# Changing a minibinder against a polyketide cyclase/dehydrase protein

The target is a polyketide cyclase/dehydrase and lipid transport protein from Bacilli, or possibly one domain of it.

Target sequence: MKFSFELKTDATLEQVWGLYEDVNKWFSWESDLEDISLESEFKTGTHGTMKLVGRPQVTFVLESVTTNKEFTNKTIIPSIGEIYFSHEISKIDDKTLVKHSVEFVPLNRKAISEDLGLVSQVFSSVPKSVFSLLEVANG

Starting binder: MTEEEEEALRELGRLAYPLAGSEPEEAEEELRRLYEKYAGDPERQARIEKALEIFAEHGFPFHFDEEDFDEEDSSLEEVRELLLR

Predicted starting complex, target first:
């Protein structure tokens, strides 16, 4: 079960990637962010922690990182399942397409319509974050 | 993000499921139909006009994988509201 939001920008792949790979810059486009840290470099397999306003602190792993193309972080909800946060950039017609996605993978079962509420709630901030990211990237 | 852009994204989100799987020309035509429908509501028309600008520049920005639930379920309206709080 996956929800996505995408926008185009005049910013380059490298300009957008610069805002992803430095987690200290996430404060500039993730408006509810209170704290963020990585245990090592921004690469596949690195663990981190993140705190959003009004939510408990979570741990995540960088499930995949491909410079100037995508990164995905994963959070485990114990007994419930996994949430994947995908961030993809690509070149479209002399612009950069930025696509953020949320995917829920339930533990030991198929997704059902009741899972829609969880996914929608987690996704609700994604459009705002993408718009803010593009504002910062265009400077 | 500007308040005007935020409200335009809310309008696009409210329309996301009726437009899901629509061709770009059909989605644009529906937005223009809604603009005309709200001729007595200038605030709603302004949001729809801004949504049309976003659509023209970016395409339709929402993609939902909804094959696993019944569209006749009232939860669809709840999803729209949650996406655009």
């Amino acid at each position: 079960m996956k929800f996505s939001f995408e926008l185009k920008t005049d910013a380059t792949l490298e300009q957008v990637w610069g805002l992803y790979e430095d987690v200290n810059k996430w404060f500039s486009w993730e408006s509810d962010l209170e704290d963020i840290s990585l245990e090592s470099e921004f690469k596949t397999g690195t663990h981190g922690t993140m705190k959003l306003v009004g939510r408990p602190q979570v741990t995540f792993v960088l499930e995949s990182v491909t410079t100037n193309k995508e990164f995905t972080n994963k959070t485990i909800i114990p007994s419930i399942g996994e949430i994947y946060f995908s961030h993809e950039i690509s070149k479209i017609d002399d612009k950069t397409l930025v696509k953020h996605s949320v995917e829920f993978v339930p533990l030991n079962r198929k997704a059902i319509s009741e899972d829609l509420g969880l996914v929608s709630q987690v996704f609700s901030s994604v459009p705002k974050s993408v718009f803010s990211l593009l504002e910062v990237a265009n400077g | 993000m500007t308040e005007e852009e935020e409200e335009a994204l809310r309008e696009l989100g409210r329309l996301a499921y009726p437009l899901a799987g629509s061709e770009p020309e059909e989605a644009e035509e529906e937005l223009r139909r809604l603009y005309e429908k709200y001729a007595g509501d200038p605030e709603r028309q302004a949001r729809i006009e801004k949504a049309l600008e976003i659509f023209a520049e970016h395409g339709f920005p929402f993609h939902f994988d909804e094959e696993d639930f019944d569209e006749e379920d009232s939860s669809l309206e709840e999803v729209r509201e949650l996406l655009l709080r």

The structures described here, and the effect of every change, are computed predictions rather than measurements.

## The paired strand and the loop before it

Design 1 changes E to I at position 5 and H to N at position 63 of the starting binder. It comes out behind its parent, the best design so far, in the prediction. Binder H63 pairs its strand backbone with target S4, and both touches and hydrogen-bonds target E6. Binder E5, in helix 1, lies near the like-charged target E135. Removing that charge looks helpful, but the design has no reliable placement on the target, and neither change can be blamed alone.

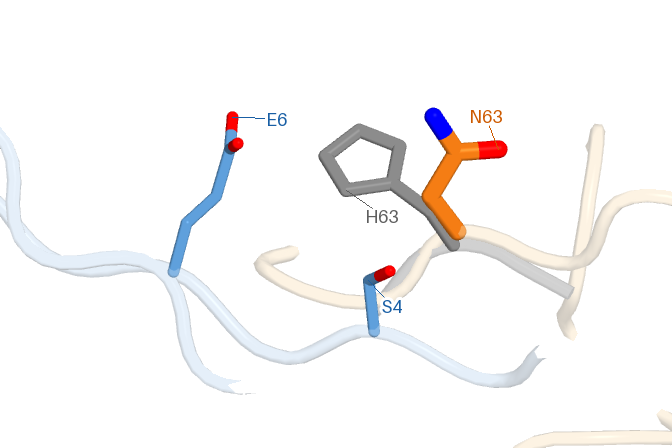
H to N at position 63 beside target S4 and E6, with the old side chain gray, the new one orange and target residues blue. Throughout, dashed lines are the polar contacts of just the one model drawn; the description keeps to bonds found in a majority of the models.

Design 2, with F to Y at position 62 and H to D at position 63, also comes out behind. Its position on the target is uncertain. In the parent, F62 sits against nonpolar target F5, F123 and P127, where a hydroxyl may be unwelcome, while an aspartate at 63 could repel target E6.

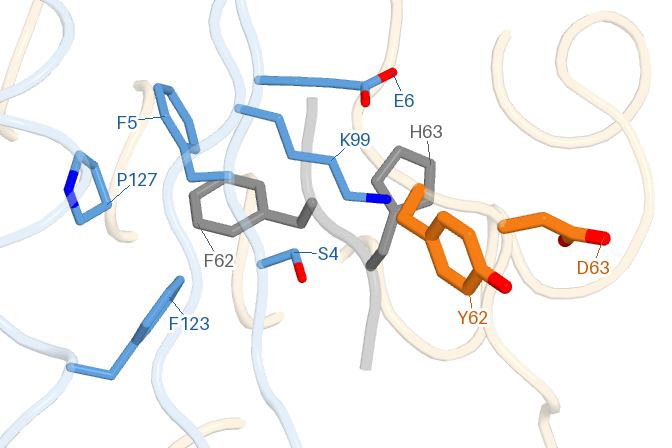
F to Y at position 62 and H to D at position 63, laid onto the parent's pose, with target S4, F5, E6, F123 and P127.

Design 3 changes R to K at position 10 and F to M at position 60. It comes out ahead and becomes the parent. Neither residue at 10, in helix 1, makes a lasting target contact. In the loop, binder M60 just grazes target E6, whereas F60 had no steady partner. Binder E5 is no longer close to target E135, so eased repulsion may contribute, but the direct contacts explain little.

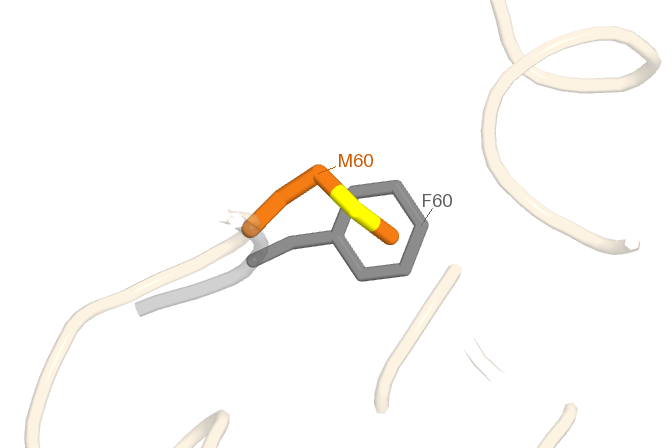
F to M at position 60, with no target residue near enough to draw.

## The flanking helices and the strand's edge

In design 4, E to K at position 6 and V to I at position 79 put the binder ahead, and both carry forward. Position 6, in helix 1, has no regular contact before or after. In helix 4, binder V79 touched target F3 and L116, while I79 keeps only L116. The contacts do not account for the gain.

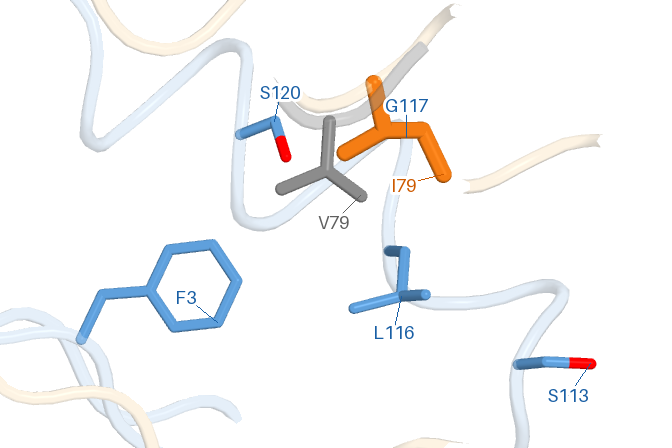
V to I at position 79, with target F3, S113, L116, G117 and S120.

Design 5 combines P to G at position 61 with I to V at position 79, a reversion. The prediction puts it ahead, making it the parent. Binder G61 keeps the backbone hydrogen bond to target E6 but gives up proline's contact with target F5, and binder V79 meets target S113 and L116.

The whole binder shifts. Its M1 leaves target K128 for S132 and E135, its K6 now lies against K128, and its E5 and L9 lose target F131 and F5, respectively. A more flexible strand may permit this resettling, though the glycine is not tested alone.

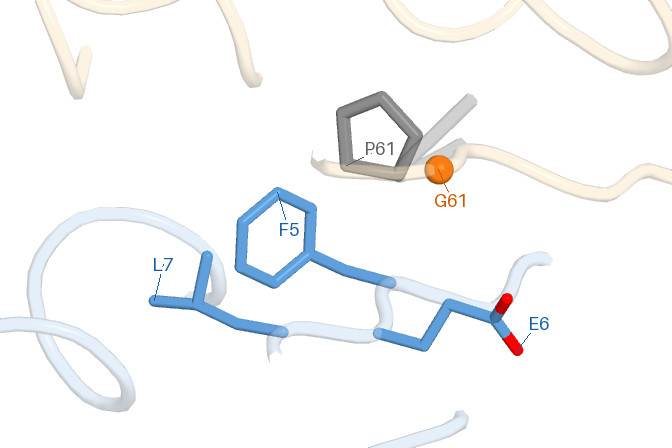
P to G at position 61, with target F5, E6 and L7.

## The strand and the loop after it

With F to L at position 69 and D to G at position 70, design 6 falls behind. Binder F69 spans target M1, A111, I112 and S113, and the smaller leucine no longer reaches S113. Binder G70 loses the backbone hydrogen bond that D70 made with target A111, perhaps because glycine loosens the loop. A new hydrogen bond from binder S75 to target E114 apparently does not compensate.

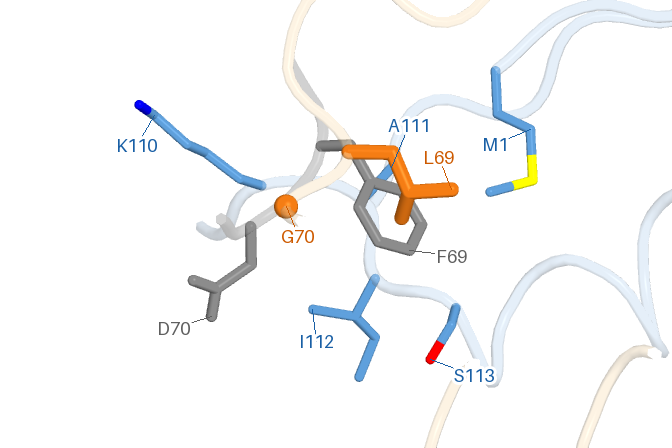
F to L at position 69 and D to G at position 70, with target M1, K110, A111, I112 and S113.

Design 7 changes H to Y at position 63 and D to L at position 68, and comes out far behind. Binder Y63 keeps the histidine's contacts. Binder L68 holds its backbone bond to target A111 and adds contact with target M1 and E103. The visible loss is again the bond between binder D70 and target A111, which suggests that loop shape matters but hardly explains so large a drop.

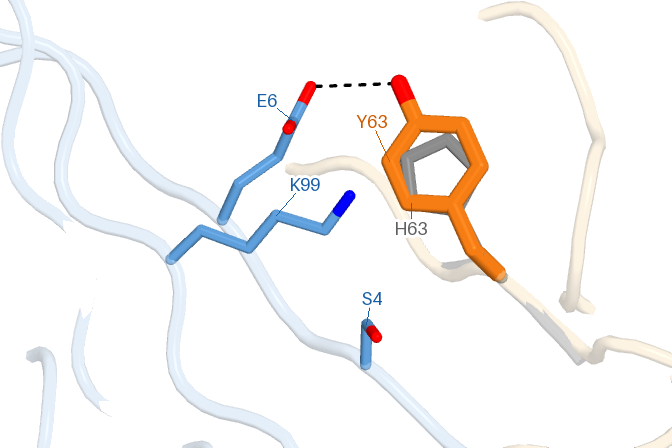
H to Y at position 63, with target S4, E6 and K99.

## Helices 1 and 4

Design 8 carries R to F at position 14 and V to I at position 79. It lands far behind in the prediction. In the parent, R14 only brushes target S124, and V79 rests on target S113 and L116. The changes remove a charge and add nonpolar bulk, but without a trustworthy pose their effect on contacts is unknown.

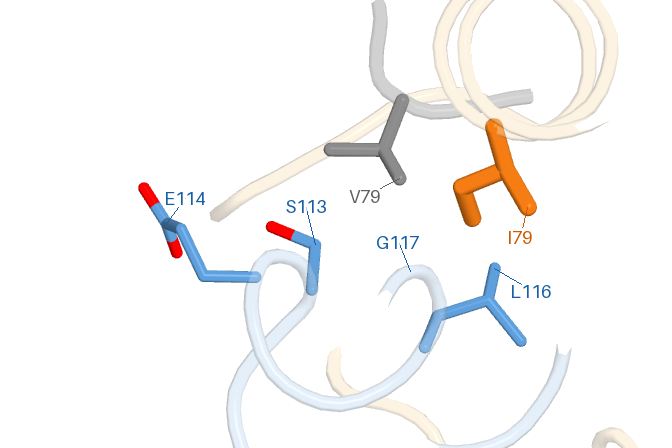
V to I at position 79, laid onto the parent's pose, with target S113, E114, L116 and G117.

Design 9 pairs R to F at position 14 with R to E at position 32 and is likewise far behind. Binder R32, in helix 2, has no stable contact with the target, and again no dependable pose emerges. The shared F14 is a suspect in this parent, although it never appears alone.

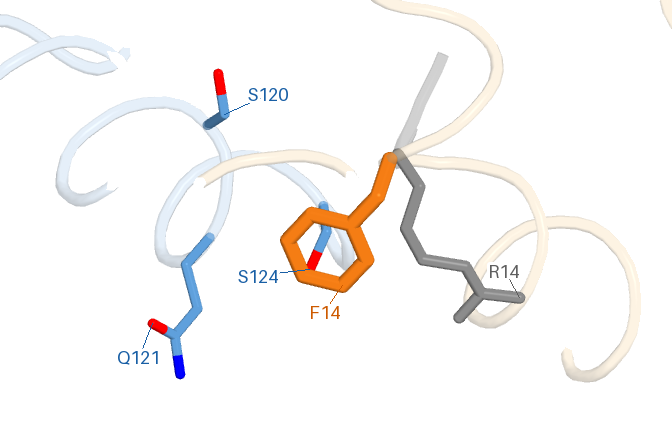
R to F at position 14, laid onto the parent's pose, with target S120, Q121 and S124.

Changing L to F at position 9 and V to L at position 79 leaves design 10 far behind. Binder F9 adds target P127 to the leucine's partners, K128 and F131, while binder L79 keeps target L116 but loses S113. Elsewhere, binder K6 and K10 come away from target K128, and binder M60 from target F131. Binder M1 and E5 take over those surfaces, bringing E5 near target E135 again. The larger side chains may gain local contact at the expense of the surrounding fit.

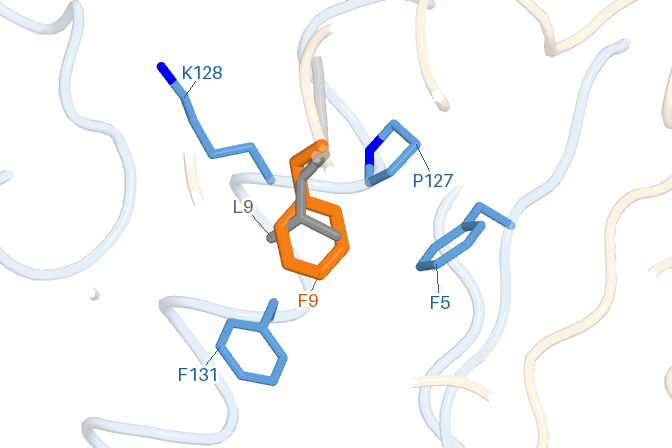
L to F at position 9, with target F5, P127, K128 and F131.

## The entrance to the strand

Design 11 changes G to P at position 59 and G to R at position 61. It comes out ahead and takes over as parent. Binder P59 lightly touches target L7, where glycine had no steady contact. Binder R61 preserves the backbone bond with target E6 and now also rests against that residue. A positive side chain plausibly suits this acidic neighbour, and proline may stiffen the loop, but their contributions cannot be separated.

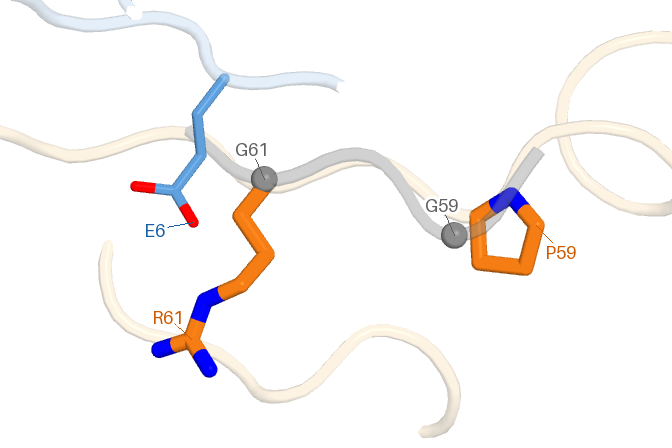
G to R at position 61 and G to P at position 59, with target E6.

## Helix 1, the long loop and helix 4

Design 12, with G to L at position 13 and F to M at position 69, comes out far behind. Binder G13 lies just within reach of target F123, S124 and P127, whereas leucine grazes only S124. Binder M69 trades target M1, A111 and I112 for S113 and L116. Binder K6 and K10 also lose target K128, and binder M1 loses target S132. Bulk at 13 may push helix 1 away, although the loop change could matter too.

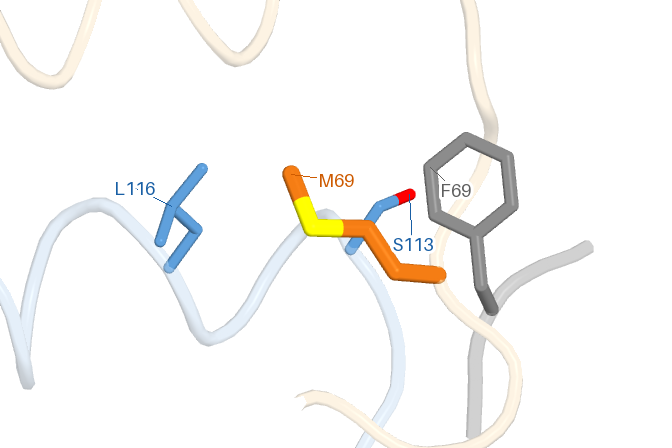
F to M at position 69, with the parent laid onto the new pose beside target S113 and L116.

Design 13 changes Y to F at position 17 and E to K at position 28. It comes out about level, so the parent stays. Without its hydroxyl, binder residue 17 keeps target F3 but loses L116, and position 28, in helix 2, stays out of contact. In the long loop after the strand, binder D73 gains contact with target I112 as binder S75 loses its hydrogen bond to target S113.

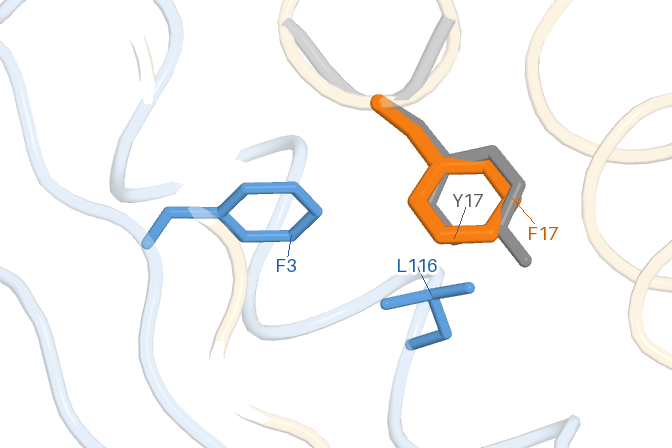
Y to F at position 17, with target F3 and L116.

In design 14, Y to F at position 17 and S to D at position 75 give a near tie, and neither is kept. Here binder F17 touches both target F3 and L116, suggesting that the ring does most of the work. Binder D75 merely skims target S113, so the serine's hydrogen bond to it seems dispensable.

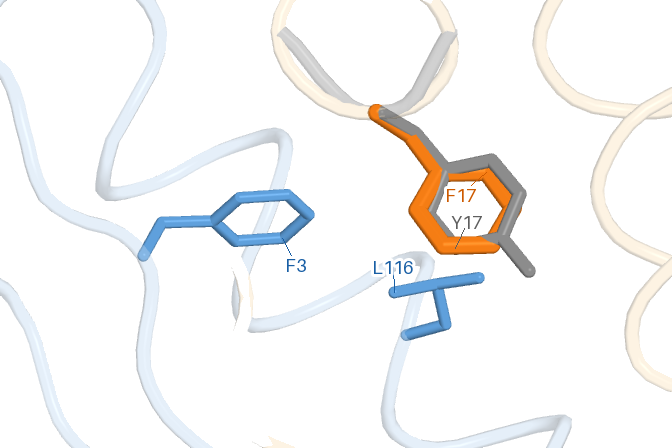
Y to F at position 17 in design 14, with target F3 and L116.

Design 15 joins Y to F at position 17 with F to Q at position 69. The prediction has it roughly even, and the parent remains. Binder F17 retains target F3 and L116. Binder Q69 makes only glancing contact with target M1, K110 and A111, while binder D68 loses its backbone bond to A111. Binder D73 moves against target I112, which may offset the missing ring.

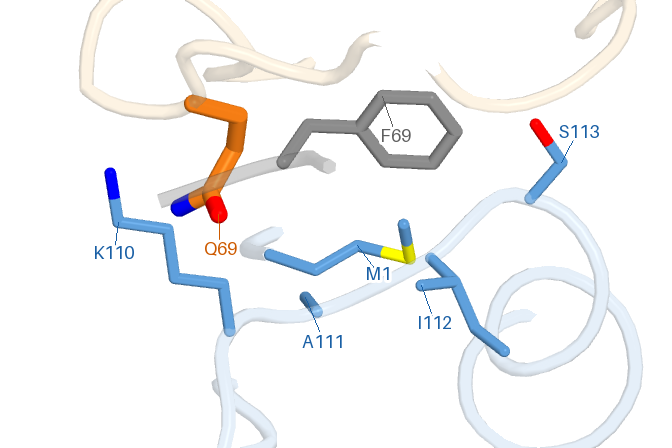
F to Q at position 69, with target M1, K110, A111, I112 and S113.

Design 16 changes R to F at position 14 and V to I at position 79, comes out about level, and is not kept. Binder F14 lies against target Q121 and S124, while I79 loses the valine's contacts. Binder R61 gains a salt bridge to target E6, and binder L9 and E66 reach target P127 and M1, respectively. Against that, binder K10 leaves target K128, and binder D68 and F69 leave target A111. The same changes fell far behind in design 8, before P59 and R61 arrived, so their effect depends on the parent.

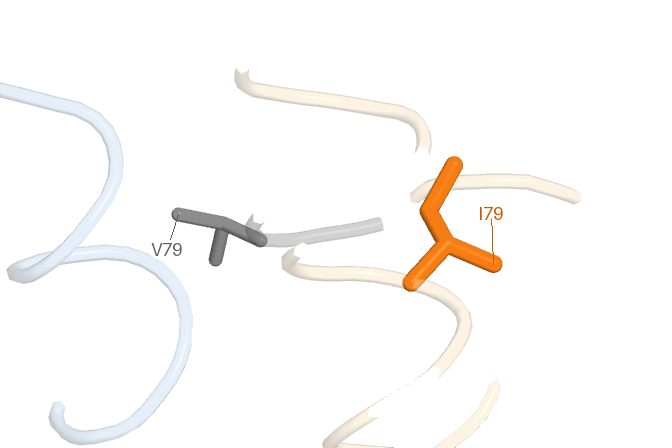
V to I at position 79, with the parent laid onto the new pose and no target residue near enough to draw.

## The whole interface

Design 11 is the best overall, far ahead of the starting binder and with a confidently predicted interface. It differs from the start at K6, K10, P59, M60 and R61.

Final binder: MTEEEKEALKELGRLAYPLAGSEPEEAEEELRRLYEKYAGDPERQARIEKALEIFAEHPMRFHFDEEDFDEEDSSLEEVRELLLR

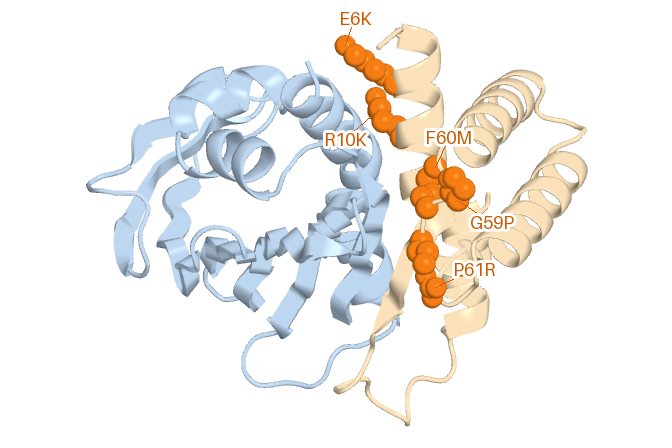
The final complex, with the target pale blue, the binder pale orange and side chains that differ from the start as orange spheres.

The predictions favor a binder strand whose residues 61, 63 and 65 pair backbones with target E6, S4 and K2. Along it, they favor arginine at 61 and histidine at 63 beside the acidic E6, with proline at 59 in the preceding loop. Nonpolar side chains cover the neighbouring surface: binder F62 on target F5, F123 and P127; binder F64 and an aromatic ring at 17 on target F3 and L116; and binder L9 and M60 on target F131. Binder K6 and K10 lie against target K128, presumably through their hydrocarbon stems. The backbone at binder 68 and 70 holds target A111, and a compact valine at 79 meets target S113 and L116, although isoleucine there gives mixed results.

The predictions disfavor designs that replace binder H63, add a hydroxyl at 62, enlarge 9 or 13, or lose the backbone bond at 70. They are largely indifferent to losing the hydroxyls at 17 and 75. Because every design combines two changes, each of these preferences is an inference that may shift with the parent.